# Matching a helical minibinder to the surface of a UPF0235 protein

A surface that mixes charged and nonpolar groups poses a problem of exchange: its polar side chains are already well solvated, and a partner that covers the nonpolar patches must compensate for the water it strips from their neighbours. The bacterial UPF0235 protein A7E78_12560 presented such a site to an 87-residue minibinder. All structures and binding verdicts here came from computation, with no experiment behind them.

Target sequence: MSPYLQGCEDGVVISIYVQPRASKNEVVGLLGEELKLRLTSPPVEGAANKLCREFLAKLLGVAKGQVSLVSGEKSRHKRLLVRGLTSDRARHILEG

Starting binder sequence: MSAREEREWLRAAFERAARAVIRRHPEVGGIVEEAIALVRRASREPGFTRDVAEDLAWAVLYAHLPPDEAERYYDAVVVEYMRELRR

Co-folded model of the target and the binder:
Amino acid sequence: MSPYLQGCEDGVVISIYVQPRASKNEVVGLLGEELKLRLTSPPVEGAANKLCREFLAKLLGVAKGQVSLVSGEKSRHKRLLVRGLTSDRARHILEG
Amino acid sequence: MSAREEREWLRAAFERAARAVIRRHPEVGGIVEEAIALVRRASREPGFTRDVAEDLAWAVLYAHLPPDEAERYYDAVVVEYMRELRR
């Protein structure tokens, strides 16, 4: 069971917790009900959002345009929609 | 819910979360108590949010502990706060 994934009509919503200023982009693991990501972005508004979309798109094998920020523009707690991907497929990639 | 009521709800949830961390990790009790005090003060002002509470916890923990240790306790506070906010 993956509490950070919620399937929807358009794809899957992924709930994440972002740790900025990391030495590399990486998936850390579960933090409560969110997926903790370390991202290399500075703690500047917008930079983490762009890198998060890019990193998730690359990791999940989808185009950047399929990944959009649903909430958390100014927060470490973010939700992103990945269009055209099922929650089961996302879980397989992120946990497999 | 009014803005003042929301700030009080956020403050109360933070305090419950922080207390849970203190129970589990009494060795950082004093440090986490300082965070509770700062959050109480901050919650009285417009603009107080969940992220402000977490930023105060972050600041206090990293001021008193080596980074790796601070991260572990900070992450524990975030998890407990997340749990309390869902109640």

The target's strands supplied Y17, Q19, L31, E34, K36, R38 and H77, and its loops supplied G32, E33, S75 and R76. Binder helix 3 faced the target segment from S75 to H77. Helix 4 lay over target Y17 and L31, reaching from K36 and R38 to the loop at E33. Each round tested a swap on the template, meaning the best design up to that point.

## The contacts around target Y17, S75 and R76

The first round, V78F in binder helix 4, was predicted to be severely damaging. Valine had rested against target Y17, whereas the phenylalanine variant could not be placed reliably on the target. The ring may have been too large for the space, and valine stayed.

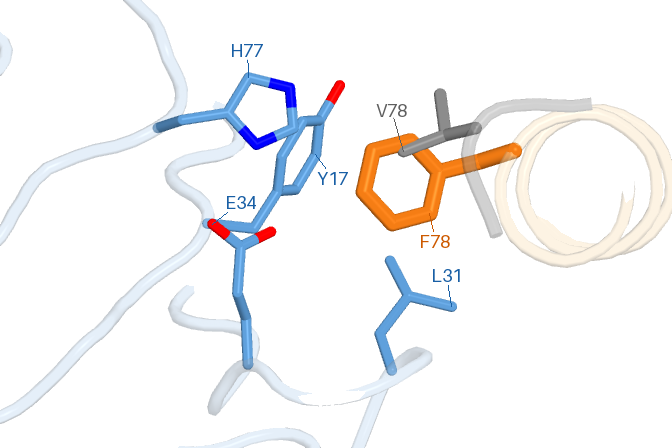
The binder's V78F swap, with the old side chain in gray, the new one in orange, and target Y17, L31, E34 and H77 in blue. Dashes in these pictures mark polar contacts in a single prediction; a bond that most other predictions lack is treated as absent in the text.

D51P, in binder helix 3, was predicted to be damaging. The aspartate had touched target S75 and hydrogen-bonded to it; with proline, no dependable binding geometry emerged. Proline lacks both a polar side chain and a backbone NH, so it could have cost the contact and strained the helix. The template was unchanged.

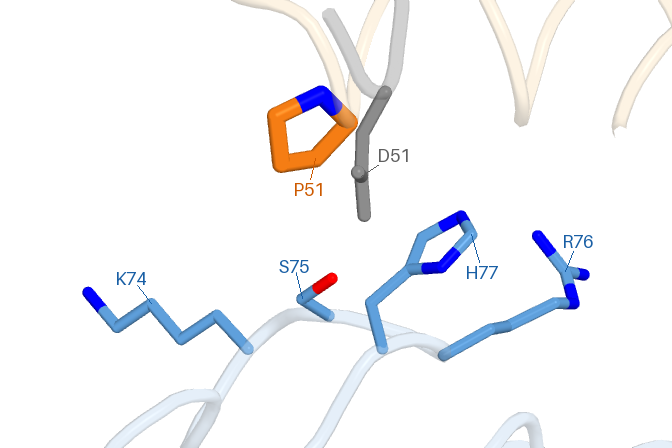
Binder D51P beside target K74, S75, R76 and H77.

Lengthening an acid in helix 3, D55E, was predicted to be advantageous. Old and new side chains alike formed a salt bridge with target R76, although binder Y74 lost its hydrogen bond to that arginine. The extra methylene may have let the carboxylate meet the guanidinium group at a better distance or angle. E55 entered the template.

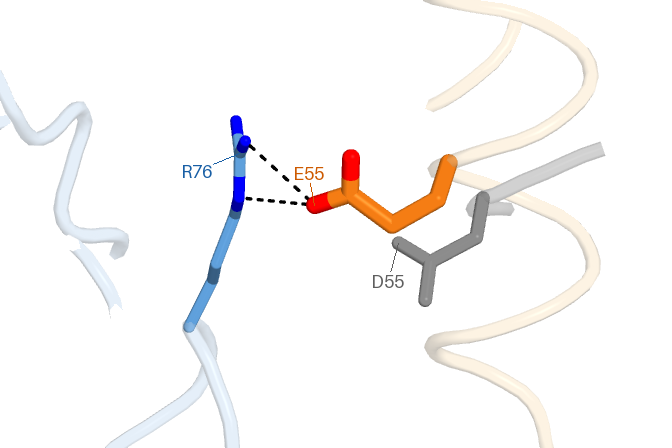
Binder D55E beside target R76.

Next door, E54A was predicted to be highly damaging. Binder E54 had lain against target H77 and shared a hydrogen bond with it, and the alanine variant's position on the target was uncertain. A methyl group probably supplied neither the reach nor the polarity needed, and the swap was dropped.

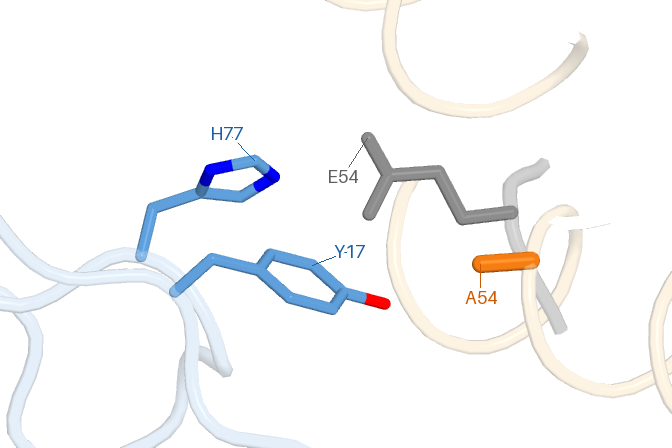
Binder E54A with target Y17 and H77.

Y74N, in helix 4, was predicted to be strongly advantageous. Asparagine kept the hydrogen bond that tyrosine had made to target Y17. Elsewhere, binder D75 settled against target K36, binder D51 lost a hydrogen bond to the backbone of target R76, and binder M82 left target G32 and E33. These mixed changes did not explain so large a gain, though a compact amide may have fitted more easily than a phenol ring. N74 joined E55 in the template.

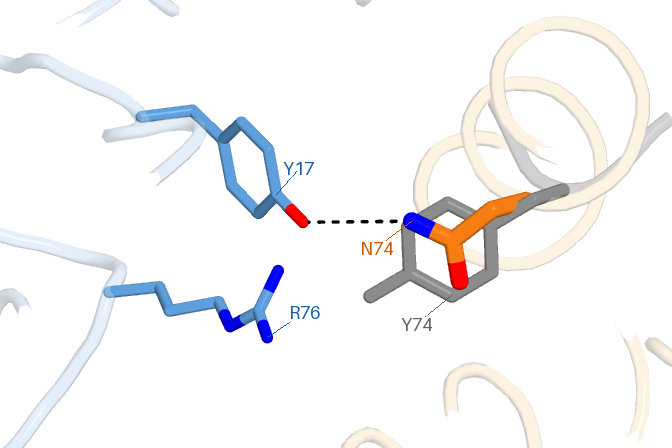
Binder Y74N with target Y17 and R76.

## The strand surface at target H77, K36 and R38

Replacing an acid with a shorter amide, E54N, was predicted to be severely damaging. Asparagine still hydrogen-bonded to target H77 but no longer lay against it. Binder R50 moved its hydrogen bond from target H77 to S75, and binder M82 came into contact with H77. A hydrogen bond from position 54 was apparently insufficient without glutamate's length or charge, so E54 remained.

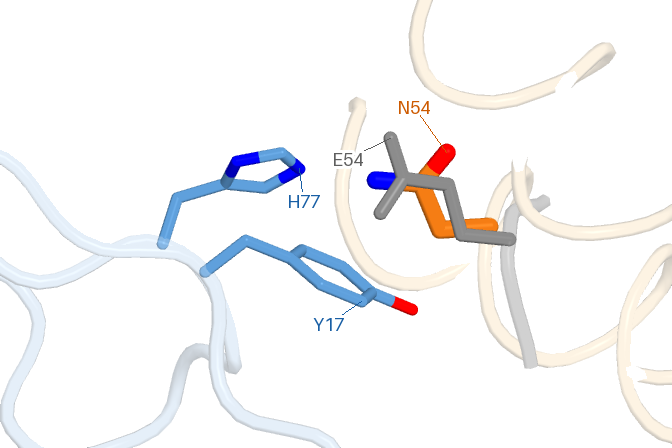
Binder E54N with target Y17 and H77.

In helix 4, E71D was predicted to be tolerated, with little change either way. The shorter acid preserved the salt bridges to target K36 and R38 while giving up contact with Q19, suggesting that charge mattered more than reach. Binder R50 and M82 rearranged as in the preceding round, so that shift alone was unlikely to explain the E54N penalty. The template kept E71.

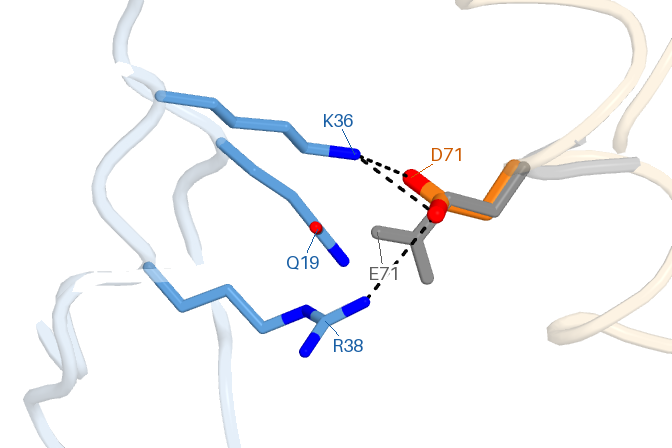
Binder E71D with target Q19, K36 and R38.

The same shortening in helix 3, E54D, was predicted to be damaging. Aspartate retained the hydrogen bond to target H77 but lost the close packing. It fared less badly than the similarly sized asparagine, which suggested that charge and length each contributed at this position. Glutamate was retained.

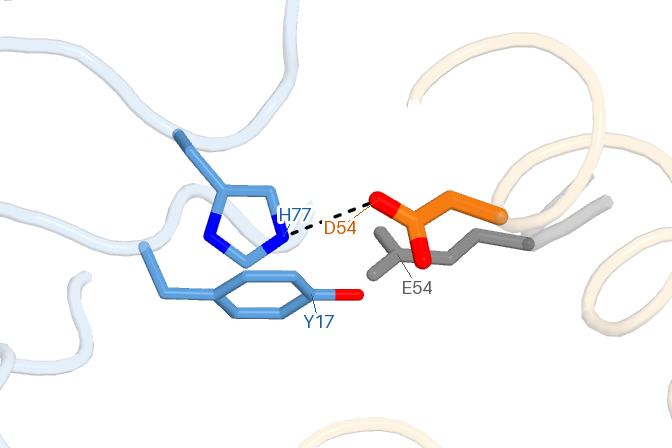
Binder E54D with target Y17 and H77.

Y62Q, farther along helix 3, was predicted to be tolerated. Neither side chain made a persistent contact with the target, a plausible reason for the indifference. Binder M82 regained target G32 and E33 without any clear benefit, and the swap was not carried forward.

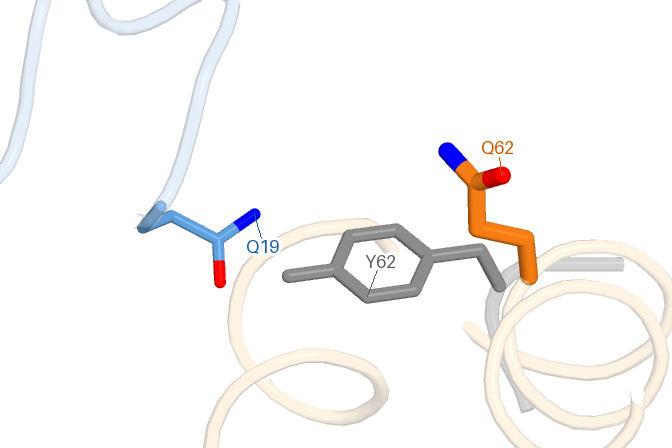
Binder Y62Q with target Q19.

The prediction for D75F, in helix 4, was that it would be highly damaging. Phenylalanine preserved aspartate's contacts with target L31 and K36 and added Y17, but it forfeited the salt bridge to K36. The earlier rearrangement of binder R50 and M82 also recurred. Covering a lysine while removing its counter-charge probably cost more than the added packing returned. D75 stayed.

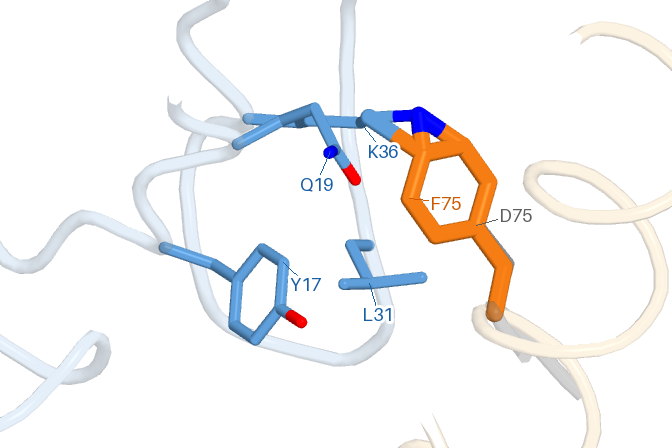
Binder D75F among target Y17, Q19, L31 and K36.

## The loops at target R76 and G32 and their flanks

An aromatic swap in helix 3, E54Y, was predicted to be severely damaging. Where glutamate had fitted against target H77, the tyrosine variant gave no trustworthy arrangement of the complex. With the alanine, asparagine and aspartate results, this pointed to a need for a flexible acid of glutamate's length, which the template kept.

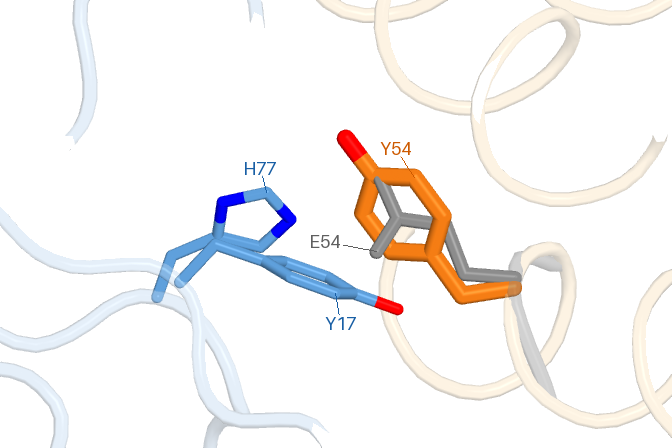
Binder E54Y with target Y17 and H77.

At the neighbouring position, E55Y was predicted to be damaging. The salt bridge to target R76 disappeared, and tyrosine found no lasting contact in its place. Aromatic rings can stack on arginine, but the model showed no such pairing here, so the lost charge was the likely cause. E55 was kept.

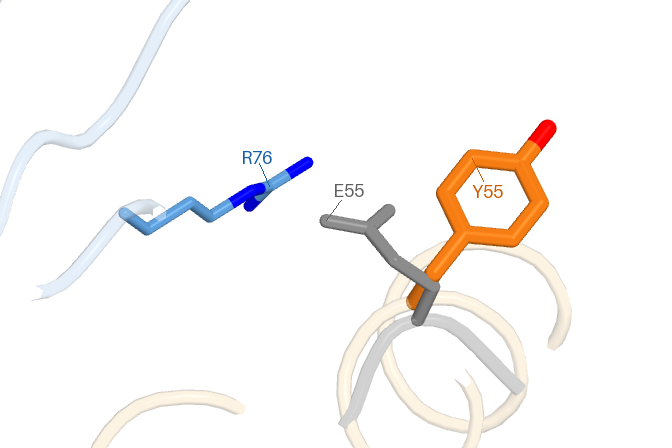
Binder E55Y beside target R76.

M82S, in helix 4, was predicted to be tolerated. Methionine had leaned on target E34 in this template, while serine only grazed target H77. The methionine's contacts had varied from round to round and seemed to contribute little. With no clear gain from the swap, M82 remained.

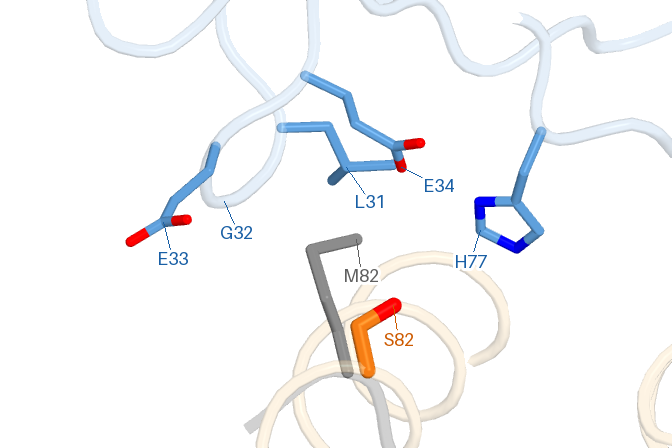
Binder M82S with target L31, G32, E33, E34 and H77.

Exchanging an indole for an acid in helix 3, W58E, was predicted to be advantageous. Tryptophan had rested on target R76, and glutamate formed a salt bridge with it instead. Binder D51 recovered its hydrogen bond to the R76 backbone, and binder M82 returned to target G32 and E33. Meanwhile, binder N74 lost its hydrogen bond to target Y17, and binder D75 ceased packing against target K36 but kept their salt bridge. Pairing the arginine's charge appeared more useful than covering it, and E58 entered the template.

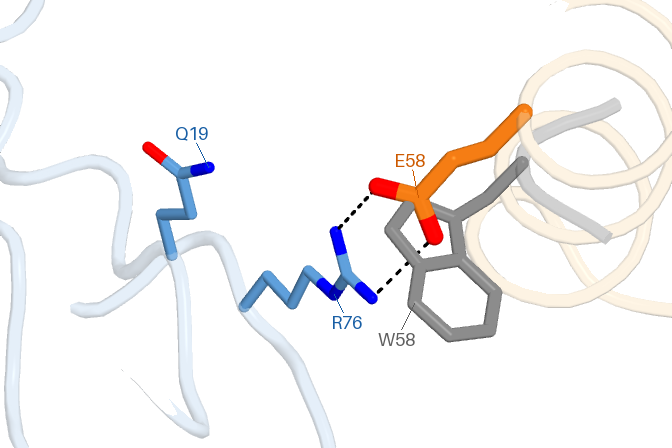
Binder W58E with target Q19 and R76.

Repeated on this template, D51P was predicted to be severely damaging. Aspartate had hydrogen-bonded to target S75 and the backbone of R76, whereas proline merely brushed target K74 and S75. Binder M82 also lost target G32 and E33. As before, missing polar contacts, helix distortion or both could have been responsible, and D51 stayed.

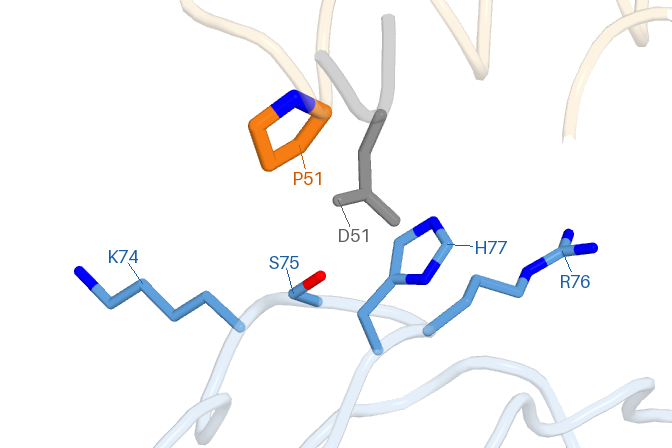
Binder D51P with the target segment from K74 to H77.

V79L, in helix 4, was predicted to be damaging. Valine had touched target L31 and G32, but leucine touched only L31. Binder D75 regained its packing against target K36, while binder M82 lost target E33. Glycine allows a close approach to the backbone, which the more compact valine may have used better. The swap was set aside.

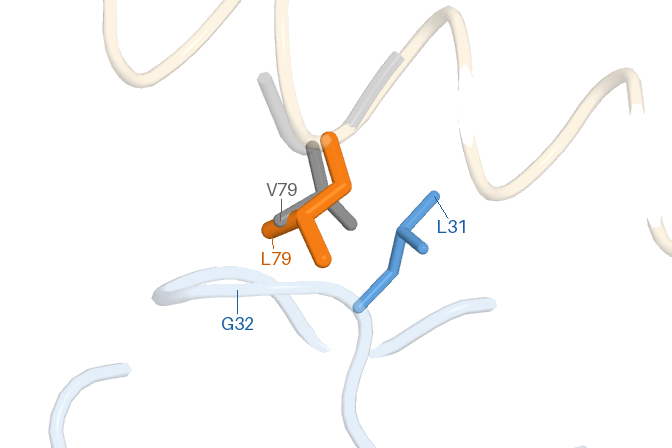
Binder V79L beside target L31 and G32.

V78F, now made on the current template, was predicted to be highly damaging. The ring kept valine's contacts with target Y17 and L31 and reached H77, as did binder M82. However, binder V79 lost target L31 and G32, and binder R50 lost its hydrogen bond to H77. The larger residue seemed to gain contact by displacing its neighbours, so V78 was retained.

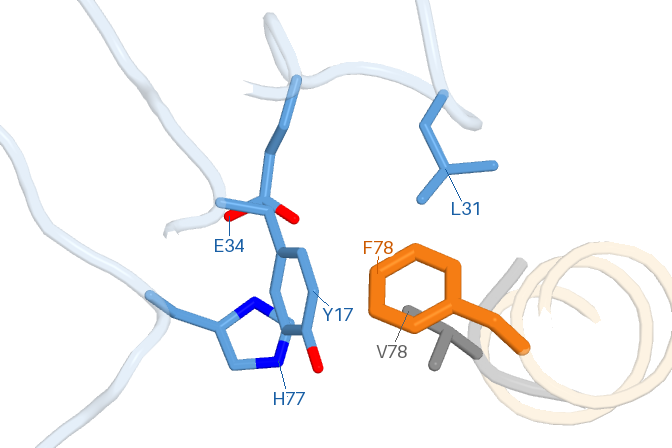
Binder V78F among target Y17, L31, E34 and H77.

Converting an acid to its amide, E58Q, was predicted to be severely damaging. The binder's salt bridge to target R76 became a hydrogen bond from an uncharged side chain. Because glutamine and glutamate are nearly the same size, the comparison pointed to charge as the important property, consistent with glutamate's advantage over tryptophan. E58 stayed.

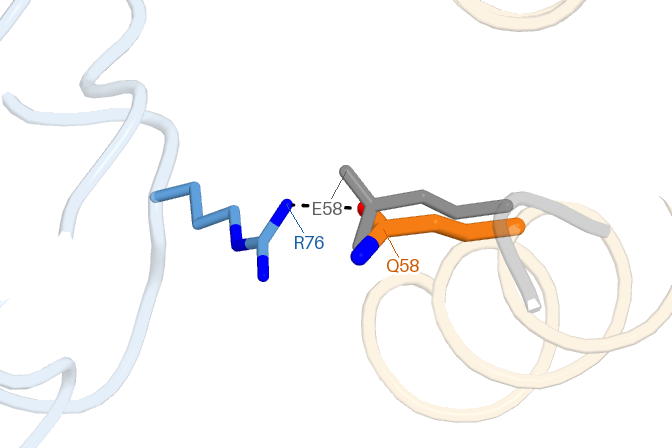
Binder E58Q beside target R76.

## The interface as a whole

The best design of the series carried D55E, Y74N and W58E. It ranked far above the starting binder in predicted binding, and its interface was modelled with confidence.

Final binder sequence: MSAREEREWLRAAFERAARAVIRRHPEVGGIVEEAIALVRRASREPGFTRDVAEELAEAVLYAHLPPDEAERYNDAVVVEYMRELRR

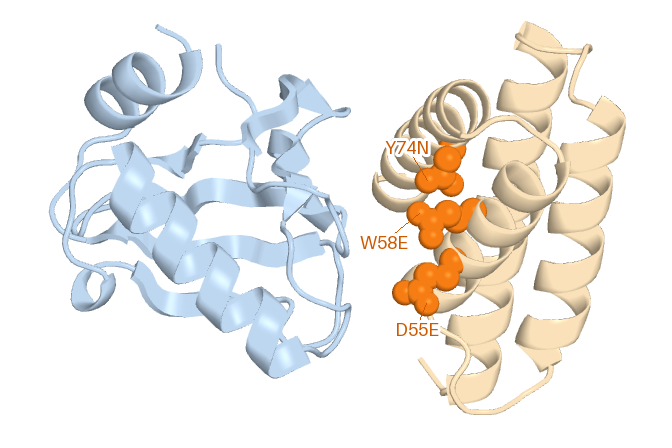
The final complex, with the target in pale blue, the binder in pale orange, and side chains that differ from the start as orange spheres.

On binder helix 3, the predictions favored acids matched to particular partners: D51 for target S75 and the R76 backbone, E54 for target H77, and E58 for the charge of target R76. Glutamate was also preferred at binder position 55, although its salt bridge was not among the final design's steady contacts. Binder R50 engaged target H77 but was never varied.

On helix 4, they favored acids at positions 71 and 75 opposite the target's basic K36 and R38, with either acid length accepted at 71. Compact valines at binder positions 78 and 79 suited the patch formed by target Y17, L31 and G32. Asparagine was much preferred to tyrosine at binder position 74, even though its hydrogen bond did not persist. Binder positions 62 and 82 accepted the polar replacements tried, and the salt bridge from binder R86 to target E33 went untested.

The changes to avoid in the binder, by these predictions, were proline at 51, a shorter or uncharged residue at 54, loss of the acid at 55, 58 or 75, and extra bulk at 78 or 79. What the modelled site favored was a small, closely fitted nonpolar centre bordered by carboxylates long enough to reach their partners.